Engineer: The design is an antibody Fv against a nucleotidyltransferase domain-containing protein from Actinomycetes.
Target: MTDHAPTAALLDRFVTDIAPLVPLVSVWAHGSLAGGDYQPGRSDLDLIAVLPRPCTPEEEGRLAEVHGRLGAAIPLAAKLHCGYAAVTELDDPARSHLTWAHEEIIRRPITPVTRRELHDFG
Starting design: VH: EVQLVQSGAEVKKPGESLKISCKGSGYDDTYYSIGWVRQMPGKGLEWMGIILPEDSKIRYSPSFQGQVTISADKSISTAYLQWSSLKASDTAMYYCARGVYYSTLFDFWGQGTLVTVSS VL: DIVMTQSPDSLAVSLGERATINCKSSQSLQEPGSLIKPLAWYQQKPGQPPKLLIYWASRRASGVPDRFSGSGSGTDFTLTISSLQAEDVAVYYCQQFYSRTGTFGQGTKVEIK

Predicted complex (target, then binder):
Amino acid sequence: MTDHAPTAALLDRFVTDIAPLVPLVSVWAHGSLAGGDYQPGRSDLDLIAVLPRPCTPEEEGRLAEVHGRLGAAIPLAAKLHCGYAAVTELDDPARSHLTWAHEEIIRRPITPVTRRELHDFG
Amino acid sequence: EVQLVQSGAEVKKPGESLKISCKGSGYDDTYYSIGWVRQMPGKGLEWMGIILPEDSKIRYSPSFQGQVTISADKSISTAYLQWSSLKASDTAMYYCARGVYYSTLFDFWGQGTLVTVSS
Amino acid sequence: DIVMTQSPDSLAVSLGERATINCKSSQSLQEPGSLIKPLAWYQQKPGQPPKLLIYWASRRASGVPDRFSGSGSGTDFTLTISSLQAEDVAVYYCQQFYSRTGTFGQGTKVEIK
Repeated sequence: MTDHAPTAALLDRFVTDIAPLVPLVSVWAHGSLAGGDYQPGRSDLDLIAVLPRPCTPEEEGRLAEVHGRLGAAIPLAAKLHCGYAAVTELDDPARSHLTWAHEEIIRRPITPVTRRELHDFG
Repeated sequence: EVQLVQSGAEVKKPGESLKISCKGSGYDDTYYSIGWVRQMPGKGLEWMGIILPEDSKIRYSPSFQGQVTISADKSISTAYLQWSSLKASDTAMYYCARGVYYSTLFDFWGQGTLVTVSS
Repeated sequence: DIVMTQSPDSLAVSLGERATINCKSSQSLQEPGSLIKPLAWYQQKPGQPPKLLIYWASRRASGVPDRFSGSGSGTDFTLTISSLQAEDVAVYYCQQFYSRTGTFGQGTKVEIK
């Protein structure tokens, strides 16, 4: 993962905050954080949370609140990008999944780069 | 609230068959597995196996493969543990517990079913 | 199968003192890239079913008092009760959920000295 203590603390806080909100199967790092070229404060913190099924609207709202609180409390959280994907979505690049990025919630398709990163690390 | 309610205590003789049940309620059980755990008198916990009722896929501990049958009826949110021919050494407490998806982490446990096998 | 070995098998601790239980796995539970440490602790009080205490090595389950904490990684994990209370008399089990078939440690009995 990373030796950068503030980044490690943020990731731990994030996993702690989302764990009671959704039925998590796993949470993985991808991008530079997983590949070993992570630069604190410059690189994005690219995560994917795997669920057994897509988020419900209620779950989406609760996740947005967590991301909002983290962004308000921890400046480094501005770099935090987390996709929330069902296990079935990981095998179909035409499907989209819920993603928190740039201080908002968006839906985006799973790209070939995203699938390769998860395959390599998870 | 989440509930896992197990069938009542059983007193059996060696060679008899037995099927015990675990009924889940208070959650969307589509995405949760049910596992079974044995605790012999005065002993620790032994992971027996797990079933995801939605697709009926089962995983057994090597120690229990071929010794018991795990099954489920998703229409009534119930998982089962059964023996075709009980032995005295099957005397134990049997717990069911649920896990997210195929996880072997058990976040909620049933009350247990005591099975006594004696001649 | 991954073998989970706890130490000690039993311990007696005075009220208000620290209790420490160790759990060692026969192989690393660390998955590269994963933020999840697949190690759990369960508490079983006399005459009761087990109850999830700690999951992901360090996260308290709902309703679990702050005096319980978990730590560790790789093959070495620890459960700590910072200030033992009378209601903490129980057997404590670690469990790996890394593999497709889970396994428990043999248990550690905690008593009041």
How does it sit?

Analyst: All structures and binding effects here are computed, not measured. Numbering is sequential along each chain; antibody residues carry HC (heavy) or LC (light), and unlabelled residues are the target's.

In CDR-L1, LC G33 and LC L35 form backbone hydrogen bonds with strand residues A29 and V27. In CDR-L2, LC W56 and LC R59 lie against the helix around V15. HC Y31 in CDR-H1, with HC V100 and HC Y101 in CDR-H3, surrounds loop residue P52.

Engineer: HC Y31 touches P52 and R53, while LC L35 nestles among M1, L11, V15, V27, W28, A29 and L47. How does HC Y31Q with LC L35I compare with the starting design?

Analyst: Its predicted affinity falls far short, and no reliable pose emerges. Losing the ring or moving leucine's branch point could each spoil the fit.

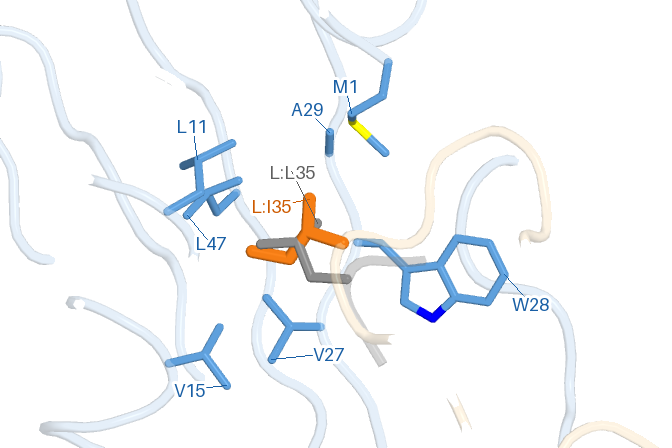
LC L35I among target L11, V15, V27 and L47, with the old side chain gray, the new orange and the target blue. Each close-up shows one of several predicted models, with close polar atoms joined by dashes; a bond that most other predictions lack is treated as absent in the text.

Engineer: Next come HC Y31M, LC I36W and LC R59Q. LC I36 touches S26; LC R59 salt-bridges D12, hydrogen-bonds to T16 and contacts V15. Would skipping this mutant mean missing a better binder?

Analyst: No, predicted binding declines sharply, with no dependable placement. Tryptophan might crowd the strand, but the mutations can't be separated.

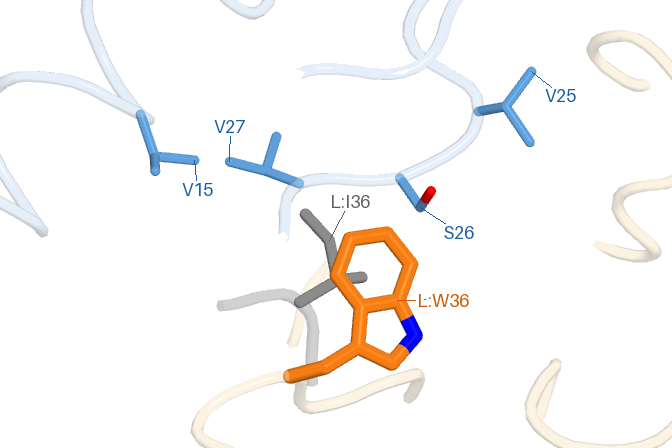
LC I36W, laid onto the earlier pose, near target V25, S26 and V27.

Engineer: Assume HC Y31D and LC R59K, replacing the ring by P52 and the arginine by D12. Does binding drop?

Analyst: No, it's predicted to stay about level, so the incumbent remains. HC D31 touches P23 and P52 and salt-bridges R53, while LC K59 keeps only the D12 bridge. A gain and a loss may cancel.

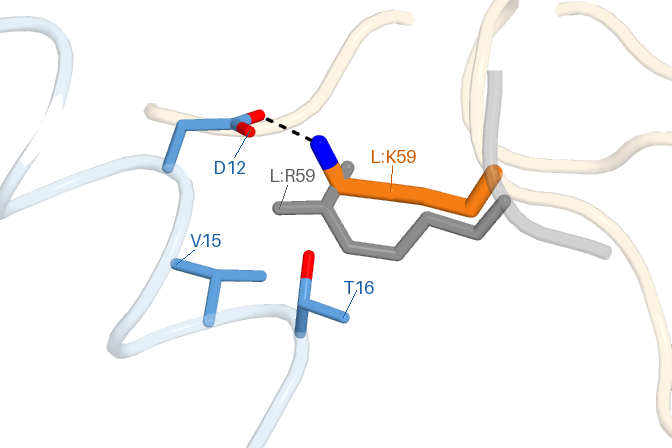
LC R59K beside target D12, V15 and T16.

Engineer: In CDR-L1, LC Q30 has no lasting contact and LC E31 grazes W28. What would you expect from LC Q30F with LC E31S?

Analyst: Probably stronger binding, and both carry forward. LC S31 now rests against W28, while LC F30 stays uninvolved. A small, neutral residue may approach the ring more easily, though neither mutation is isolated.

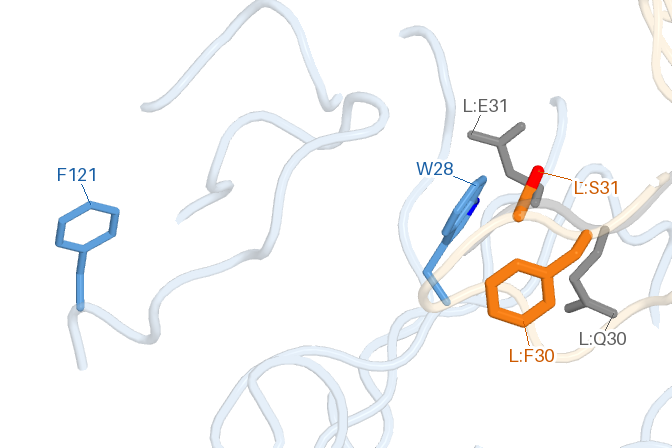
LC E31S and LC Q30F with target W28 and F121.

Engineer: After HC Y31W and LC L35R, at the P52 contact and the pocket by V27, does it attach better?

Analyst: No, far less well in the prediction, and its placement is uncertain. Burying a charge among greasy side chains is a likely cost.

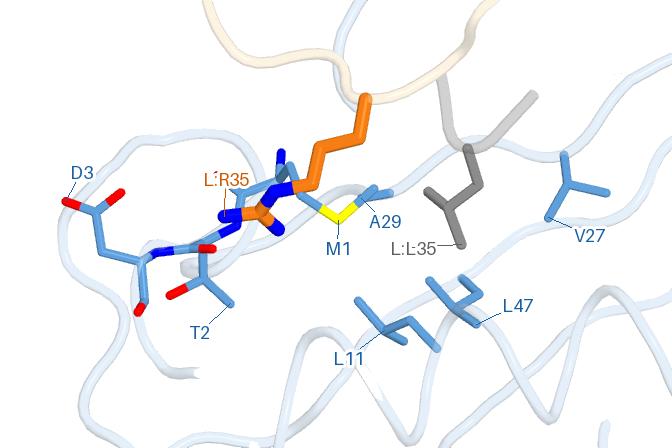
LC L35R, laid onto the earlier pose, near target L11, V27 and L47.

Engineer: LC G33 contributes only its backbone bond to A29. How does LC G33W, with HC Y31P by P52 and R53, compare with the incumbent?

Analyst: It's predicted to fall short. LC W33 keeps the bond and reaches W28, A34 and F121, but HC P31 loses R53. That loss, or strain from replacing a flexible glycine, may outweigh the added contact.

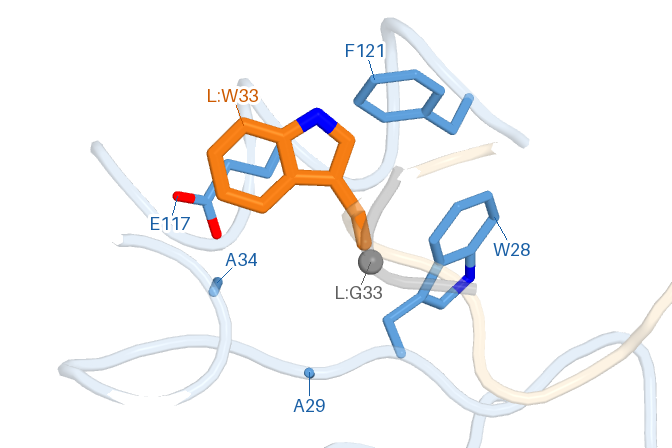
LC G33W near target W28, A29 and F121.

Engineer: HC S33, HC S103 and CDR-L3's LC R100 make no consistent contact. Would skipping HC S33A, HC S103N and LC R100K mean missing a better binder?

Analyst: Yes, this mutant is predicted to bind better and becomes the incumbent. Only HC N103 reaches the target, brushing V25, so contacts hardly explain the gain.

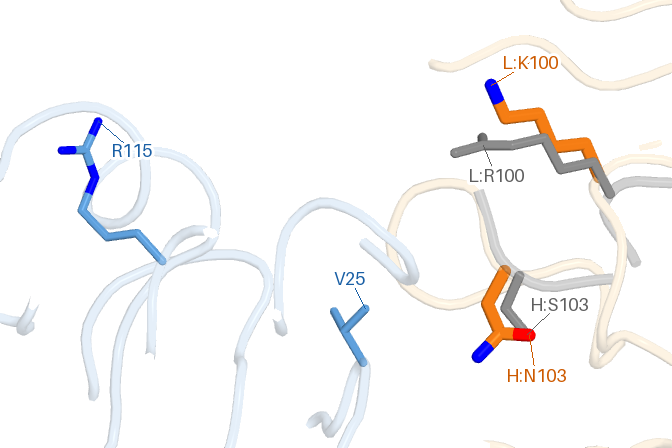
LC R100K and HC S103N with target V25 and R115.

Engineer: Assume HC I34A and HC L105P, both at CDR positions without lasting contact. Does binding drop?

Analyst: No, it's predicted to stay about level, and neither is kept. Neither engages the target, but HC Y32 gains P23 while HC Y31 and HC Y101 lose P52, suggesting the loops shift.

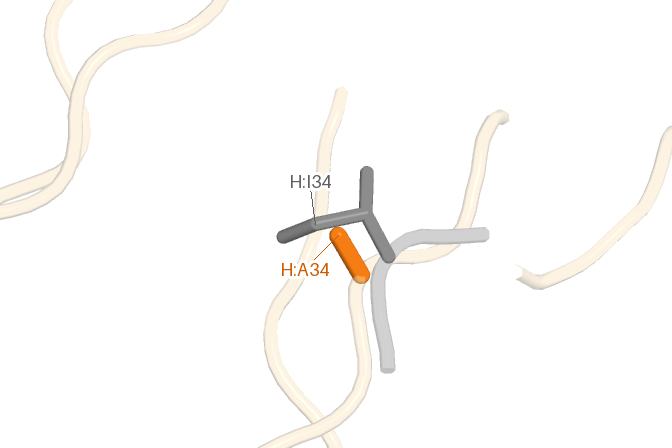
HC I34A, with no target residue near enough to draw.

Engineer: HC Y101 lies against P52 and V87, LC L35 fills its pocket and LC R59 pairs with D12. What would HC Y101D, LC L35D and LC R59K do?

Analyst: Probably weaken binding greatly; no trustworthy pose appears. Both aspartates put charge against nonpolar surfaces, where shedding water is expensive.

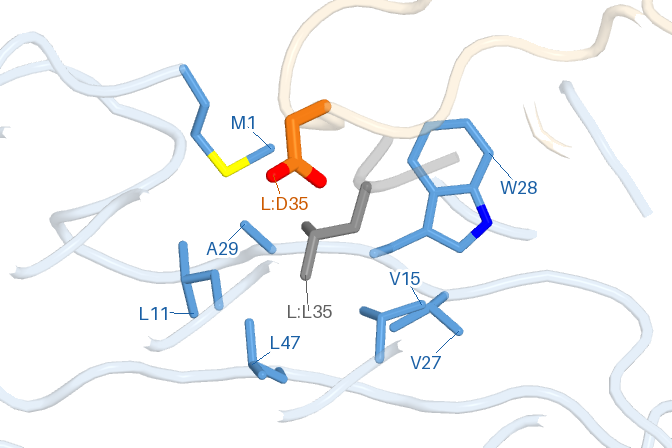
LC L35D, laid onto the earlier pose, among target L11, V15, V27 and L47.

Engineer: After LC G33A and LC R59W, at the A29 backbone bond and the D12 salt bridge, does it attach better?

Analyst: No, predicted attachment is much weaker. LC A33 keeps its bond and touches W28; LC W59 covers V15, T16 and A19 without polar bonds. LC S31 loses W28, HC Y101 loses P52, and HC V100 trades P23 for V25. Either added side chain may displace the antibody.

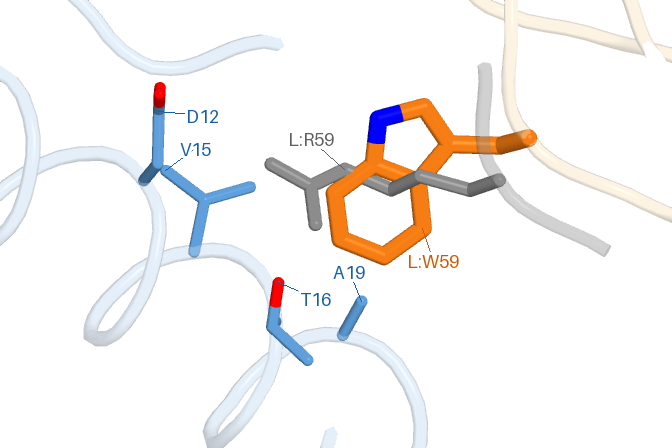
LC R59W against target D12, V15, T16 and A19.

Engineer: How does LC G33Y with LC L35I compare with the incumbent? Both sites bond to the strand's backbone.

Analyst: Predicted affinity falls short. Both bonds survive and LC Y33 reaches W28, A34 and E117, but LC I35 loses L11, V15, W28 and A29, and LC S31 leaves W28. Isoleucine, branching nearer the backbone, seems to fill the pocket poorly.

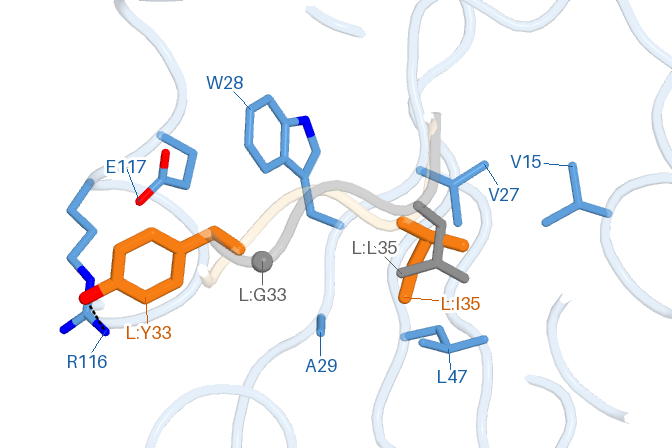
LC L35I and LC G33Y near target V15, V27, W28 and E117.

Engineer: HC V100 touches P23 and P52, and HC Y31 touches P52 and R53. Would skipping HC Y31W with HC V100W mean missing a better binder?

Analyst: No, predicted binding declines steeply. HC W31 retains only R53, and HC W100 merely skims L24. The rings may be too large to settle around the prolines.

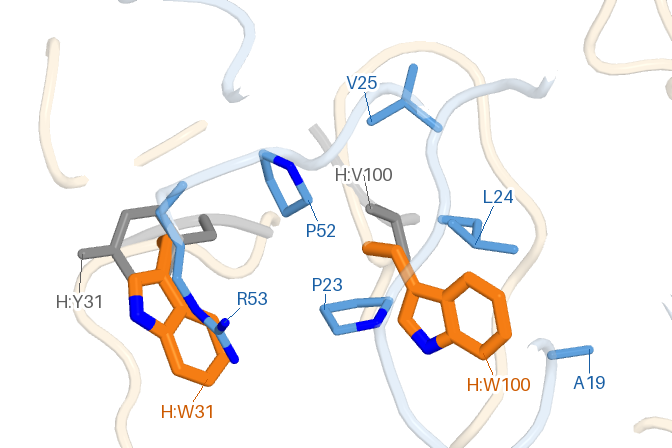
HC Y31W and HC V100W near target P23, L24, P52 and R53.

Engineer: Assume HC V100I and HC Y101G, which alter contacts with P23, P52 and V87, plus LC P38G at a noncontacting CDR-L1 position. Does binding drop?

Analyst: Yes, it's predicted to drop a long way. Both new HC residues only graze the target, although HC Y102 picks up V87. Lost nonpolar contact and loops loosened by glycine are plausible causes.

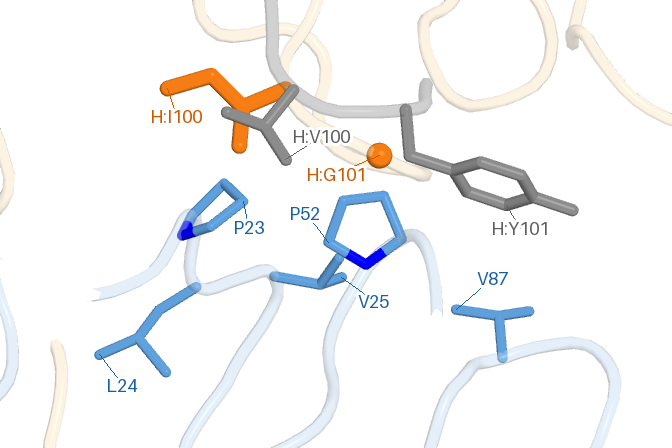
HC V100I and HC Y101G near target P23, V25, P52 and V87.

Engineer: What would you expect from HC L105P, at a noncontacting position, with LC R59I, replacing the partner of D12 and T16?

Analyst: Probably stronger binding, and both carry forward. LC I59 gives up the polar bonds and rests on T16 and A19. LC Y55 gains A19 and HC T104 gains V25, though HC Y101 loses P52. A compact nonpolar residue may seat better on the helix. HC L105P brought no gain alongside HC I34A, which points toward the isoleucine without proving it.

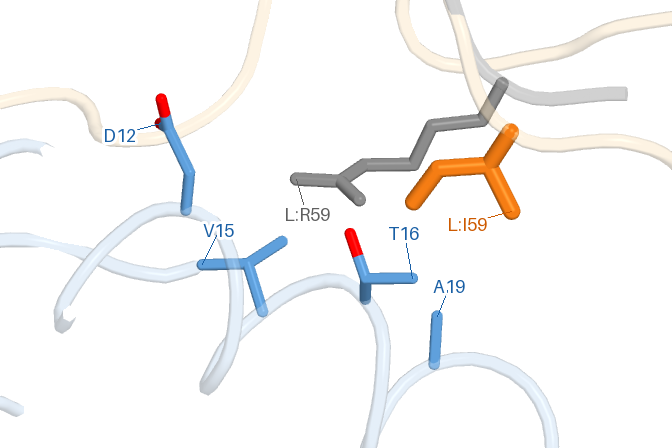
LC R59I beside target D12, V15, T16 and A19.

Engineer: After HC Y31L by P52 and R53, HC T104I by V25, and LC L35M in the pocket, does it attach better?

Analyst: No, it's predicted to attach less well. HC L31 keeps its partners, but HC I104 leaves V25 and LC M35 loses A29. Either loss could matter.

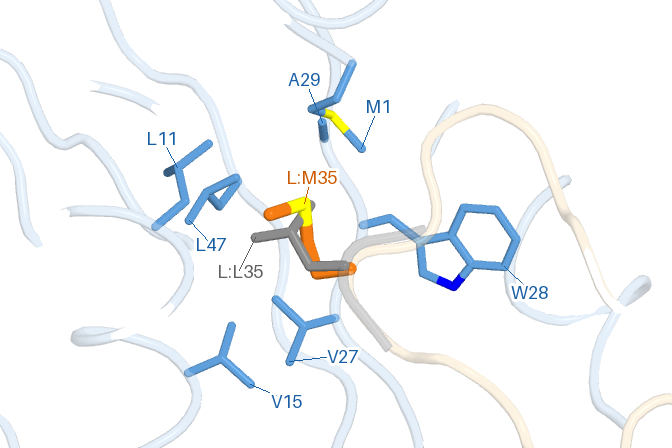
LC L35M among target L11, V15, V27, A29 and L47.

Engineer: Which design is best overall?

Analyst: The incumbent, with HC S33A, HC S103N, HC L105P, LC Q30F, LC E31S, LC R59I and LC R100K. It has a confident pose and far better predicted binding than the start.
Final design: VH: EVQLVQSGAEVKKPGESLKISCKGSGYDDTYYAIGWVRQMPGKGLEWMGIILPEDSKIRYSPSFQGQVTISADKSISTAYLQWSSLKASDTAMYYCARGVYYNTPFDFWGQGTLVTVSS VL: DIVMTQSPDSLAVSLGERATINCKSSQSLFSPGSLIKPLAWYQQKPGQPPKLLIYWASIRASGVPDRFSGSGSGTDFTLTISSLQAEDVAVYYCQQFYSKTGTFGQGTKVEIK

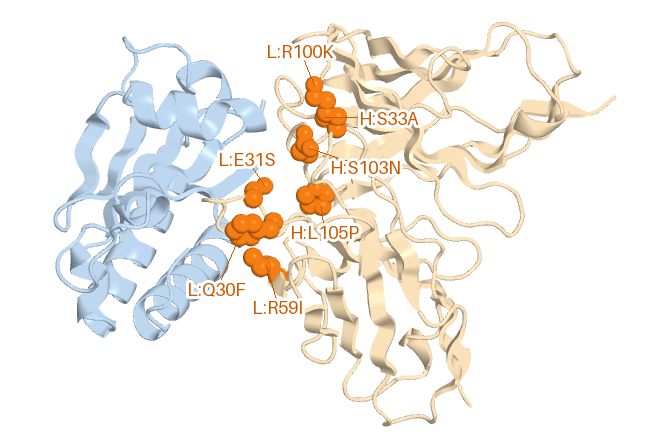
The final complex, target pale blue and binder pale orange, with changed side chains as orange spheres.

Engineer: What does this target want?

Analyst: The predictions favor LC L35 in the hydrophobic pocket, backbone bonds to V27 and A29, LC G33 left as glycine, and small LC S31 beside W28. On the helix, they favor nonpolar contact from LC Y55, LC W56 and compact LC I59; the D12 salt bridge appears dispensable. Around P23, V25, P52 and V87, they favor HC Y31, HC Y101 and the modest sizes of HC V100 and HC T104, although aspartate at HC 31 seems tolerated.

They disfavor replacing LC L35, especially with a charge, removing the HC Y101 ring, and putting tryptophan at the contact positions tried. Every mutant combines mutations, so these preferences remain inferences.